# Editing a nanobody against a DUF4279 protein

The target was a DUF4279 domain-containing protein from Bacteroidota, possibly just one domain of it. The site spanned several strands, with a loop and helices alongside.

Target sequence: MKKDEQIVEIKFFDFEISHQSISKTLDIEPTGFWKKGETYTVGPIGKEKALIRNNSYWGFGVSRITNNSIGELIKEFIETIVTPRINEIKSISDKCHAEFGVVQYVYEGVNPGLHLNKNQIEILNKCGLSLDIDFYVLQEE

Starting nanobody (VHH): QVQLVESGGGLVQAGGSLRLSCAASGSEYTLYVMGWYRQAPGKQRELVAAINRYGQERYADSVKGRFTLSRDNAKNTVYLQMNSLKPEDTAVYYCNVQILGNYWGQGTQVTVSS

Here is the predicted structure of the unmutated complex.
């Protein structure tokens, strides 16, 4: 029986400052990043294509495999990562595209939906973060 | 409830090498950053090197080309190879795991004599 996979993250795109500046401003090392102009590959083994990153990216997130609600992870992430850094995140997001990302792979049951309360929405807005949601409701293999 | 076990510090002459290691256990999270910070007397703790689970690395400018961070995902262990050591590298080195908070090792002293 597969458990759900959950990801919650903050992401910045299209910034002109260095990745190091973002990391120092937030006092966080990124869990993922790329530079504009960097090559990368996509596609299945044996049919890979080389592409070029047309923007910069800096992201920090957590991932877990659990039966717990993604609402618990969202709450903990906002309280621990976002709320203490509202001004710092805003200083970056004023100058680029910034997102709060939520990803869930649901392997059993129906789509659980997503709920953000008014306070959480206000915090994301104060940070200049848009919301990006990817939910995948999957069936047993 | 992440637990960190550090080893590898010591005294070395300038130009010498040391290798630090840090093993992490106890995390339910699968996406996190591991690395090393250092703190010299009278100074603030600073990043030395960090690596994520995808092998992307970041180094402080002062150590680029001299220090190399690597990881063994099977053992959940990171290694810091420190070459061409200088007296200004003298500090307590702390292993770090970054998740929804920072977890720190006890620190290991590195002393570089001239």
């Amino acid at each position: 029986m597969k458990k759900d996979e959950q990801i919650v993250e903050i992401k910045f795109f299209d910034f002109e400052i260095s990745h190091q500046s973002i990391s120092k401003t937030l006092d966080i090392e990124p869990t993922g990043f790329w530079k504009k102009g960097e090559t990368y590959t996509v596609g299945p083994i044996g049919k890979e294509k080389a592409l070029i990153r047309n923007n910069s990216y800096w992201g920090f997130g957590v991932s877990r495999i659990t039966n717990n609600s993604i609402g618990e992870l969202i709450k903990e992430f906002i309280e621990t990562i976002v709320t203490p850094r509202i001004n710092e995140i805003k200083s970056i997001s004023d100058k680029c595209h910034a997102e709060f990302g939520v990803v869930q792979y649901v392997y059993e049951g129906v789509n659980p939906g997503l709920h953000l309360n008014k306070n959480q929405i206000e915090i994301l807005n104060k940070c200049g973060l848009s919301l990006d949601i990817d939910f995948y409701v999957l069936q047993e293999e | 409830q992440v637990q960190l076990v550090e080893s590898g510090g010591g005294l070395v002459q300038a130009g010498g090498s040391l290798r630090l290691s840090c093993a992490a256990s106890g995390s339910e999270y699968t996406l996190y950053v591991m690395g090393w910070y250092r703190q010299a007397p009278g100074k603030q703790r600073e990043l030395v090197a960090a690596i994520n689970r995808y092998g992307q690395e970041r180094y402080a400018d002062s150590v680029k080309g001299r220090f190399t961070l690597s990881r063994d995902n099977a053992k959940n262990t990171v290694y810091l190879q420190m070459n061409s050591l200088k007296p200004e590298d003298t500090a307590v080195y702390y292993c770090n795991v970054q998740i929804l908070g920072n977890y720190w090792g006890q620190g290991t002293q590195v002393t570089v004599s001239s």

At the start, the binder's CDR1 lay along target V62 to R64, CDR2 met target E29, T31 and F33, and CDR3 reached a largely hydrophobic patch around target F60, V62, F77 and I81.

All structures and binding effects here were computed, not measured. Numbering is sequential along each chain rather than by an antibody scheme, and every edit is on the binder.

## Round 1: Y29F, L31I, Y32H

Modelling said that Y29F, L31I and Y32H left the interface about as strong as at the start. Binder F29 lost tyrosine's hydrogen bond to target E76 but added packing on L73. Binder I31 gave up leucine's contacts, while H32 gained packing on target T31 and a hydrogen bond to S63. The trades may have cancelled out, and the edits were not kept.

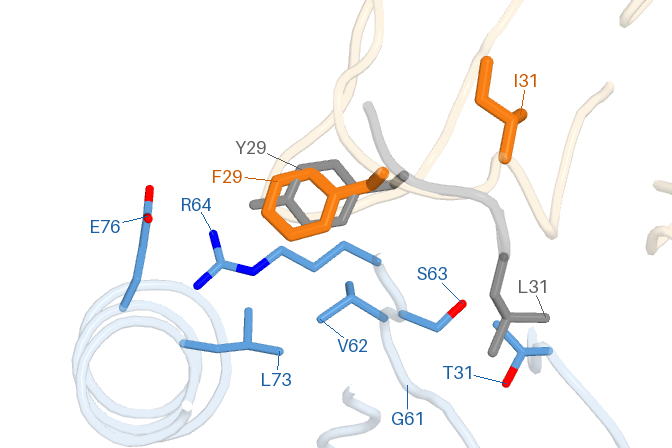
Y29F and L31I near target T31, V62, R64 and L73, with old side chains gray, new ones orange and target residues blue. Throughout, dashed lines are the polar contacts of just the one model drawn; the text goes by what most predictions agree on, which may be fewer bonds.

## Round 2: Y29F, Y32H

With Y29F and Y32H included, the binder was predicted to fall far behind the starting design. It had no reliable placement on the target. Only L31I separated this variant from round 1, so isoleucine mattered in this combination, perhaps by changing how CDR1 sat.

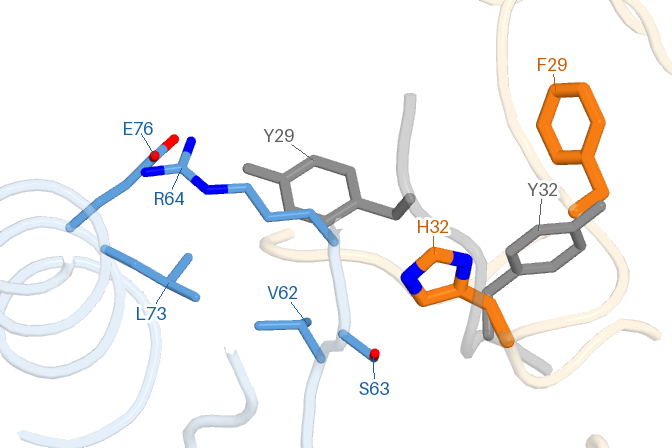
Y29F and Y32H laid onto the earlier pose, near target V62, S63 and E76.

## Round 3: E28R, T30D

My guess from the prediction was that E28R and T30D greatly weakened binding. Binder E28 had formed a salt bridge with target R64, and binder T30 had hydrogen-bonded to target S63. No clear complex emerged. An arginine facing another arginine could repel, though the aspartate may also have hurt.

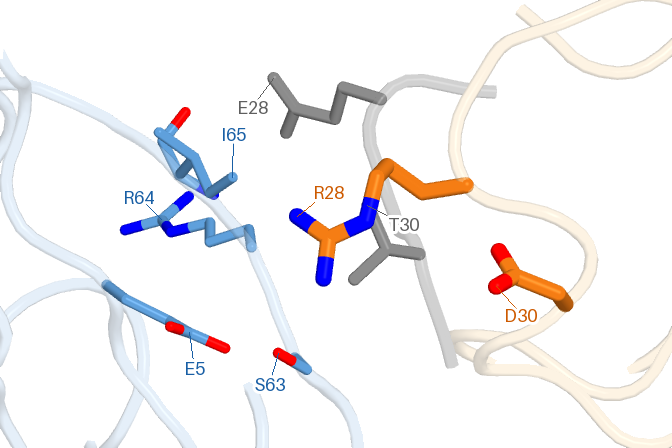
E28R and T30D laid onto the earlier pose, beside target S63 and R64.

## Round 4: L31N, V33P

L31N and V33P sharply weakened predicted binding. Binder L31 had rested against target T31 and G61 to S63, and binder V33 against target E29 and T31. The new contacts were uncertain, but a polar asparagine and a backbone-restricting proline could each have disturbed that fit.

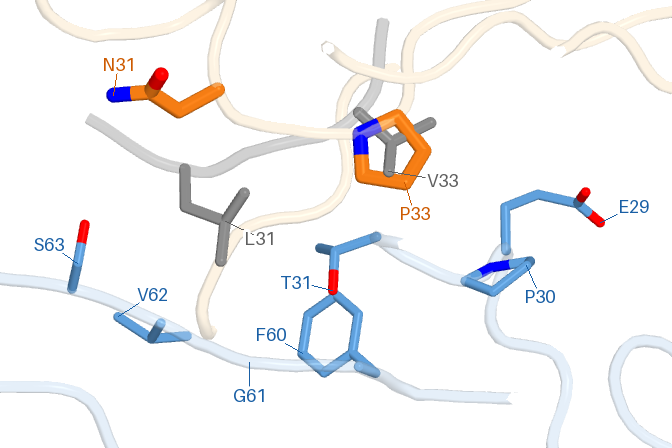
V33P and L31N near target E29, T31 and V62.

## Round 5: Y29K, N52V, L100I

Computed affinity after Y29K, N52V and L100I stood far below that of the best design so far, with no dependable pose. The edits removed the ring lying on target V62 and R64, and the amide at target T31. They also reshaped the side chain nestled against target V62, E76, F77 and I81. Any of these could have been responsible.

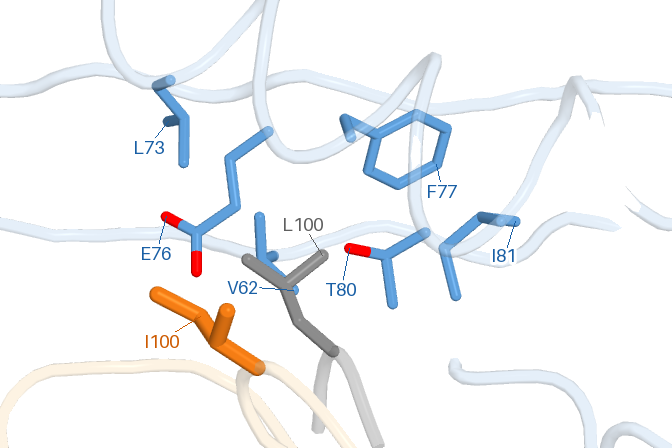
L100I laid onto the earlier pose, among target V62, F77 and I81.

## Round 6: Q56L, R58F, L100V

The Q56L, R58F and L100V variant probably bound far worse, going by the prediction, and its position was unresolved. Binder Q56 had hydrogen-bonded to the backbone of target F33, and binder R58 had paired with target E29. Hydrophobic side chains can do neither, and the shorter valine may have fallen short of target F77.

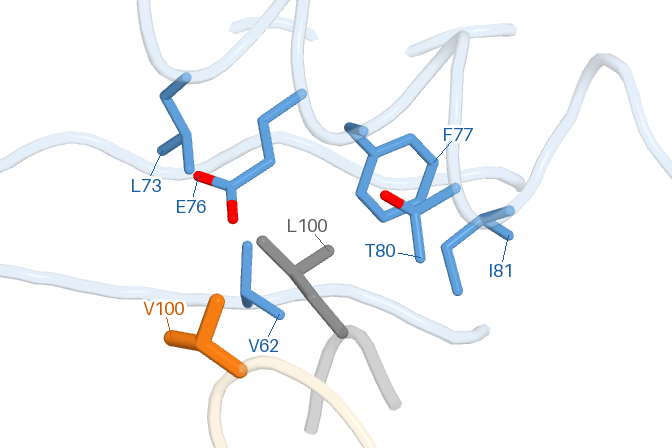
L100V laid onto the earlier pose, facing target V62, E76 and F77.

## Round 7: Y29F, L31E, Q56E

Modelling said that Y29F, L31E and Q56E severely weakened the interface. No convincing arrangement was found. One new carboxylate replaced the leucine against target V62 and S63, and another replaced the glutamine at target F33. The cost of taking charged groups out of water was a plausible cause.

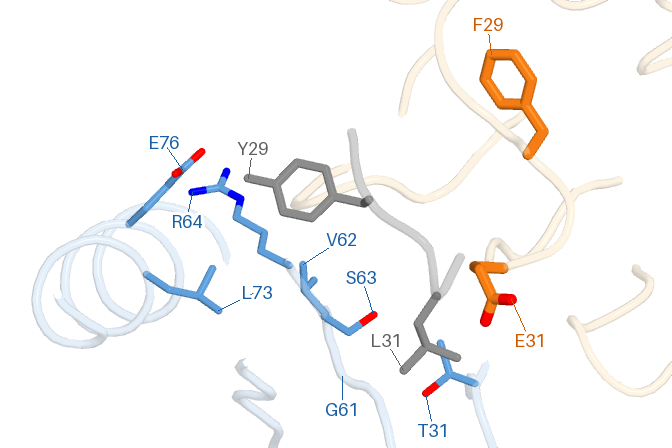
L31E and Y29F near target T31, V62, S63 and R64.

## Round 8: V33K, N52S, I99L

As long as it carried V33K, N52S and I99L, the binder was expected to trail the best design so far badly. It could not be placed with confidence. Lysine may have crowded valine's spot against target E29 and T31, and serine may have been too short to reach the target T31 backbone. Binder I99 had only grazed the target.

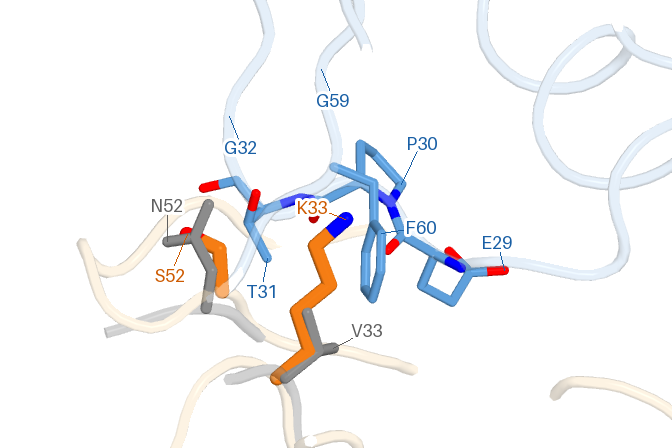
V33K and N52S laid onto the earlier pose, by target E29, P30 and T31.

## Round 9: T30S, E57D

My reading was that T30S and E57D left predicted binding about unchanged. Binder S30 kept the backbone-to-backbone hydrogen bond with target S63 but lost threonine's other bonds there, suggesting those were dispensable. Binder D57 lost a faint touch on target F33, and binder R58 its packing on target E29. Neither edit was kept.

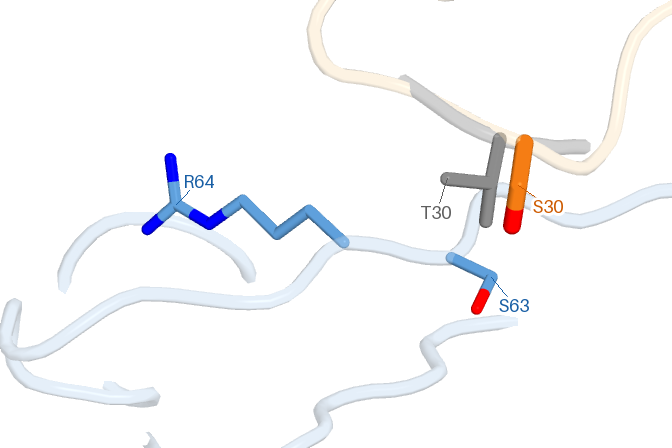
T30S beside target S63 and R64.

## Round 10: L31I, R53S, E57T

L31I, R53S and E57T improved predicted binding, and all three were carried forward. Binder I31 again gave up leucine's contacts, while binder Y32 settled onto target T31 and S63. Isoleucine branches close to the backbone and may have shifted the loop to present its neighbour.

Binder position 53 still made no lasting contact, and position 57 still only brushed target F33. A hydrogen bond to target S63 and some packing on E29 were lost, so the contacts explained the gain only partly.

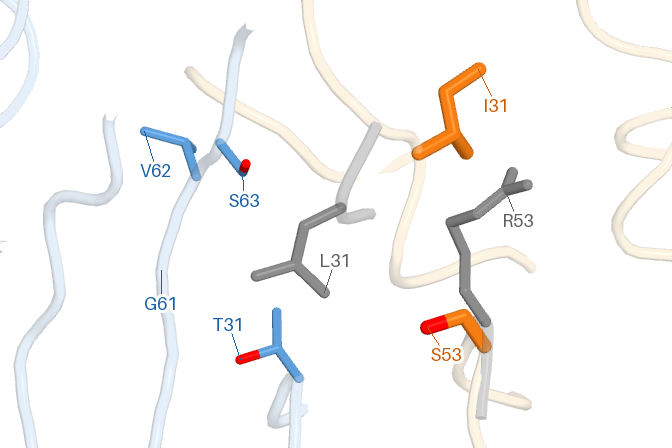
L31I and R53S, shown with target T31 and G61 to S63.

## Round 11: Y32F, N52F

Modelled affinity after Y32F and N52F stood far below that of the round 10 design, and the binding geometry was unclear. Binder Y32, which had lain on target T31 and S63, lost only its hydroxyl. Binder N52 traded a small amide for a bulky ring unable to hydrogen-bond to the target T31 backbone. Either could have mattered.

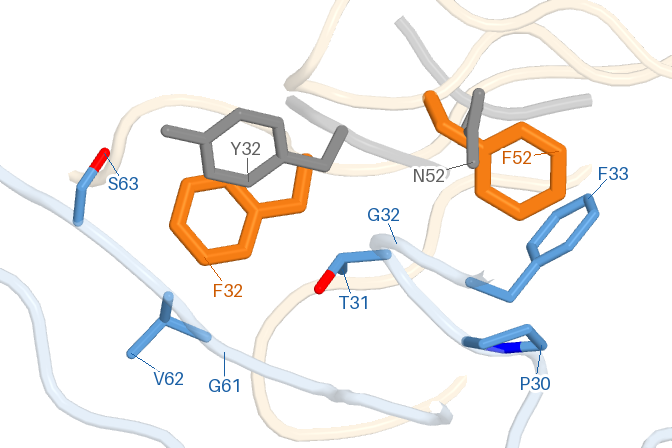
Y32F and N52F near target T31, F33 and S63.

## Round 12: Y32P, T57F, I99V

The Y32P, T57F and I99V variant was predicted to bind about as well as the best design so far, and was not kept. Binder P32 leaned on target F60 instead of T31 and S63, while binder E28 and Y29 added packing on target R64 and S63, perhaps compensating. Binder F57 and V99 made little or no contact.

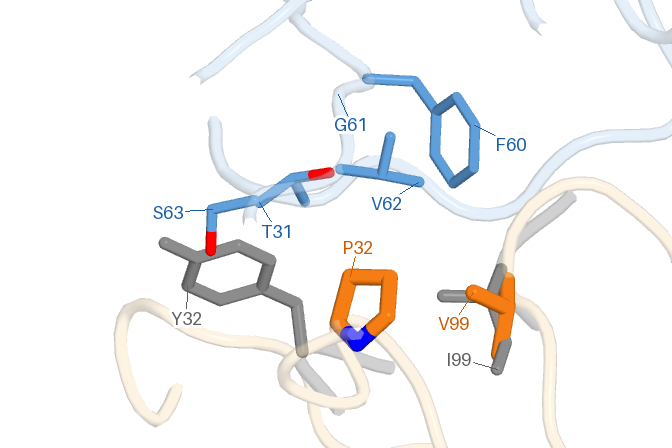
Y32P and I99V near target T31, F60 and V62.

## Round 13: Y29T, Q56Y

Modelling said that Y29T and Q56Y made the interface much weaker, leaving no trustworthy pose. Threonine was probably too small to replace the ring against target R64 and L73. Tyrosine may also have failed to reproduce glutamine's hydrogen bond to the target F33 backbone.

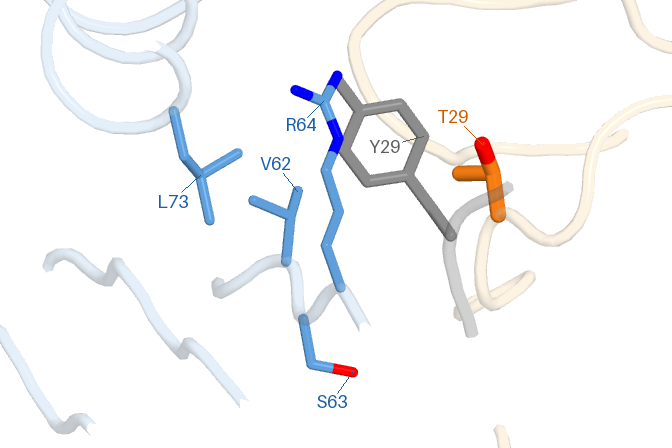
Y29T beside target V62, R64 and L73.

## Round 14: T30S, Y32F, A50D

With T30S, Y32F and A50D included, the binder was expected to underperform the best design so far by a wide margin. Its placement was uncertain. Binder A50 had sat against target E29, so aspartate may have brought like charges together. T30S had been tolerated earlier, but Y32F, at target T31 and S63, remained a suspect.

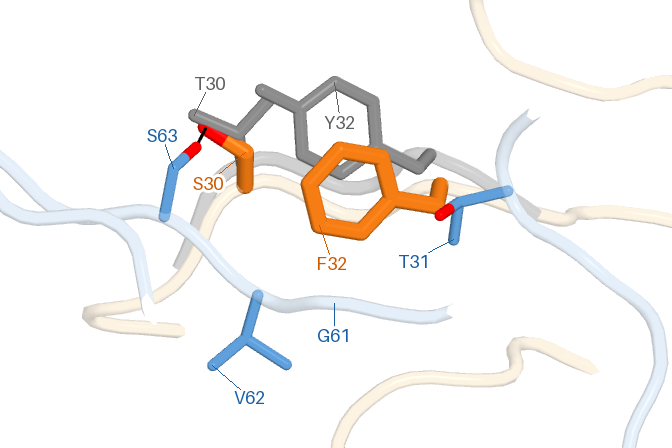
Y32F and T30S near target T31, V62 and S63.

## Round 15: Y29F, Y32N

My guess from the modelling was that Y29F and Y32N strengthened binding, and both were carried forward. Binder F29 added target V62 to its contacts with R64 and L73, a largely nonpolar surface that plausibly suited phenylalanine. The smaller binder N32 kept target T31 but released S63.

Nearby, binder T30 regained a hydrogen bond to target S63, binder V33 returned to target E29, and binder N52 bonded to the target P30 backbone. Neither edit could be credited alone.

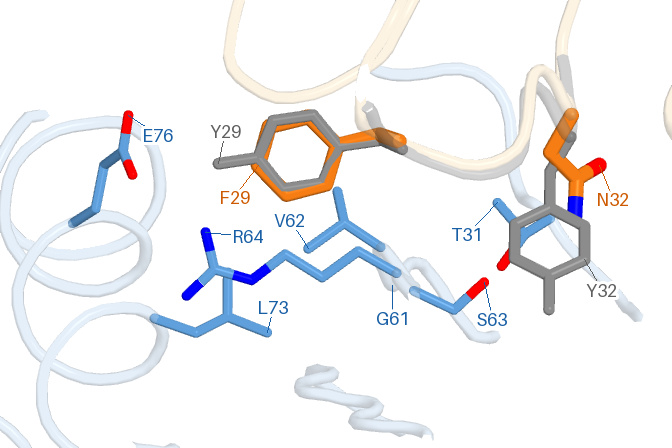
Y29F and Y32N with target T31, V62, R64 and L73.

## Round 16: A50F, N52Y

A50F and N52Y greatly weakened computed binding relative to the round 15 design. No well-defined complex resulted. Two large rings replaced small residues lying against target E29 to T31, so crowding and the loss of asparagine's hydrogen bonds were likely causes.

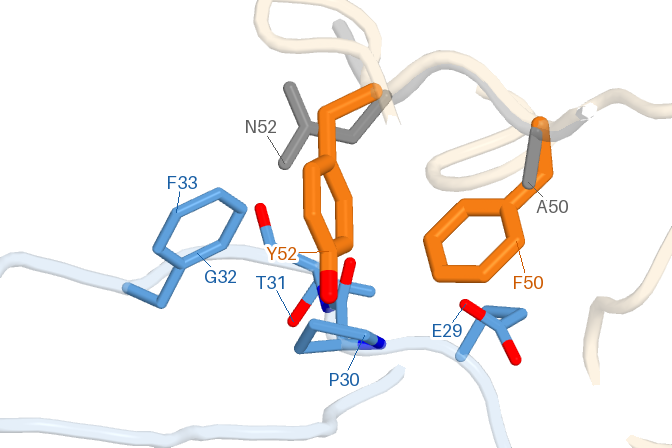
N52Y and A50F laid onto the earlier pose, along target E29 to F33.

## Round 17: A50P, G101I

Predicted affinity after A50P and G101I stood above that of the best design so far, and both were kept. Binder P50 held alanine's contact with target E29, and framework L47 of the binder joined it there. Binder I101 lost glycine's light touch on target T80 and I81. Both edits restrict backbone motion, which may have helped, but the contacts offered little explanation.

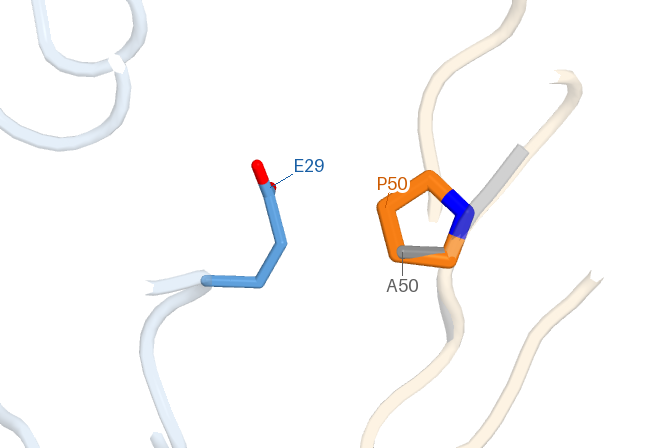
A50P beside target E29.

## Round 18: N32F, N52L, I99M

The N32F, N52L and I99M variant was predicted to bind far worse than the round 17 design. Binder L52 spread over target T31 to F33 but lost the hydrogen bond to the T31 backbone. Binder F32 left target T31, binder M99 only skimmed target V62, and binder Y54 came off target G32. Leucine's extra packing apparently could not repay those losses.

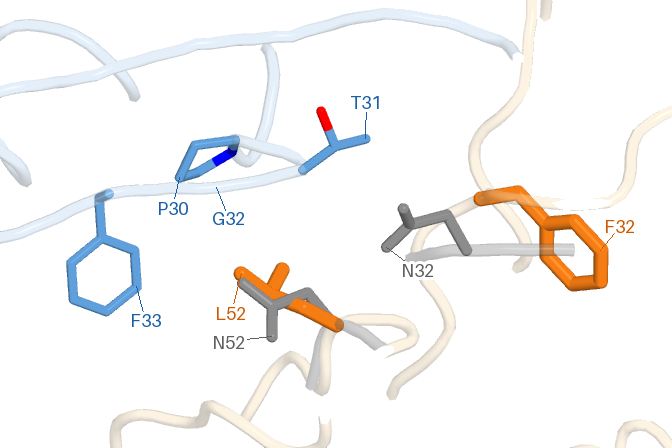
N52L and N32F near target P30 to F33.

## The overall best design

The round 17 design was the best, with predicted binding far better than the start. It carried Y29F, L31I, Y32N, A50P, R53S, E57T and G101I.

Final sequence: QVQLVESGGGLVQAGGSLRLSCAASGSEFTINVMGWYRQAPGKQRELVAPINSYGQTRYADSVKGRFTLSRDNAKNTVYLQMNSLKPEDTAVYYCNVQILINYWGQGTQVTVSS

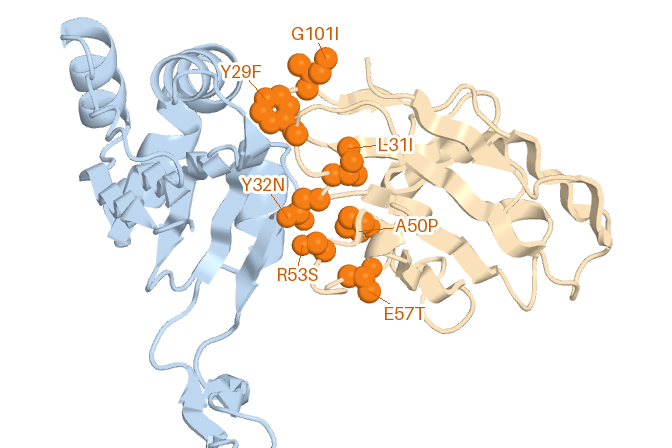
The final complex, with the target pale blue, the binder pale orange and side chains that differ from the start as orange spheres.

## What this target wants from a binder

In CDR1, the predictions favored an acidic residue at 28 facing target R64, an aromatic ring at 29 over target V62, R64 and L73, and backbone pairing from 30 to target S63. Isoleucine at binder 31 seemed to help indirectly, while binder N32 and V33 covered target T31.

Around target E29 to F33, they favored a compact residue at binder 50, amides at 52 and 56 to hydrogen-bond with the target backbone, and arginine at 58 to pair with target E29. In CDR3, binder Q98 bonded to the target E29 backbone, and hydrophobic I99 and L100 covered target V62, with the leucine also reaching F77.

The predictions disfavored every variant that replaced binder N52, Q56 or L100, removed the ring at 29, made 31 polar, put phenylalanine at 32, placed proline or lysine at 33, or made 50 acidic or bulky. The lone variants that replaced binder E28 or R58 also fared poorly. These edits always came with others, so each is a warning rather than an isolated cause.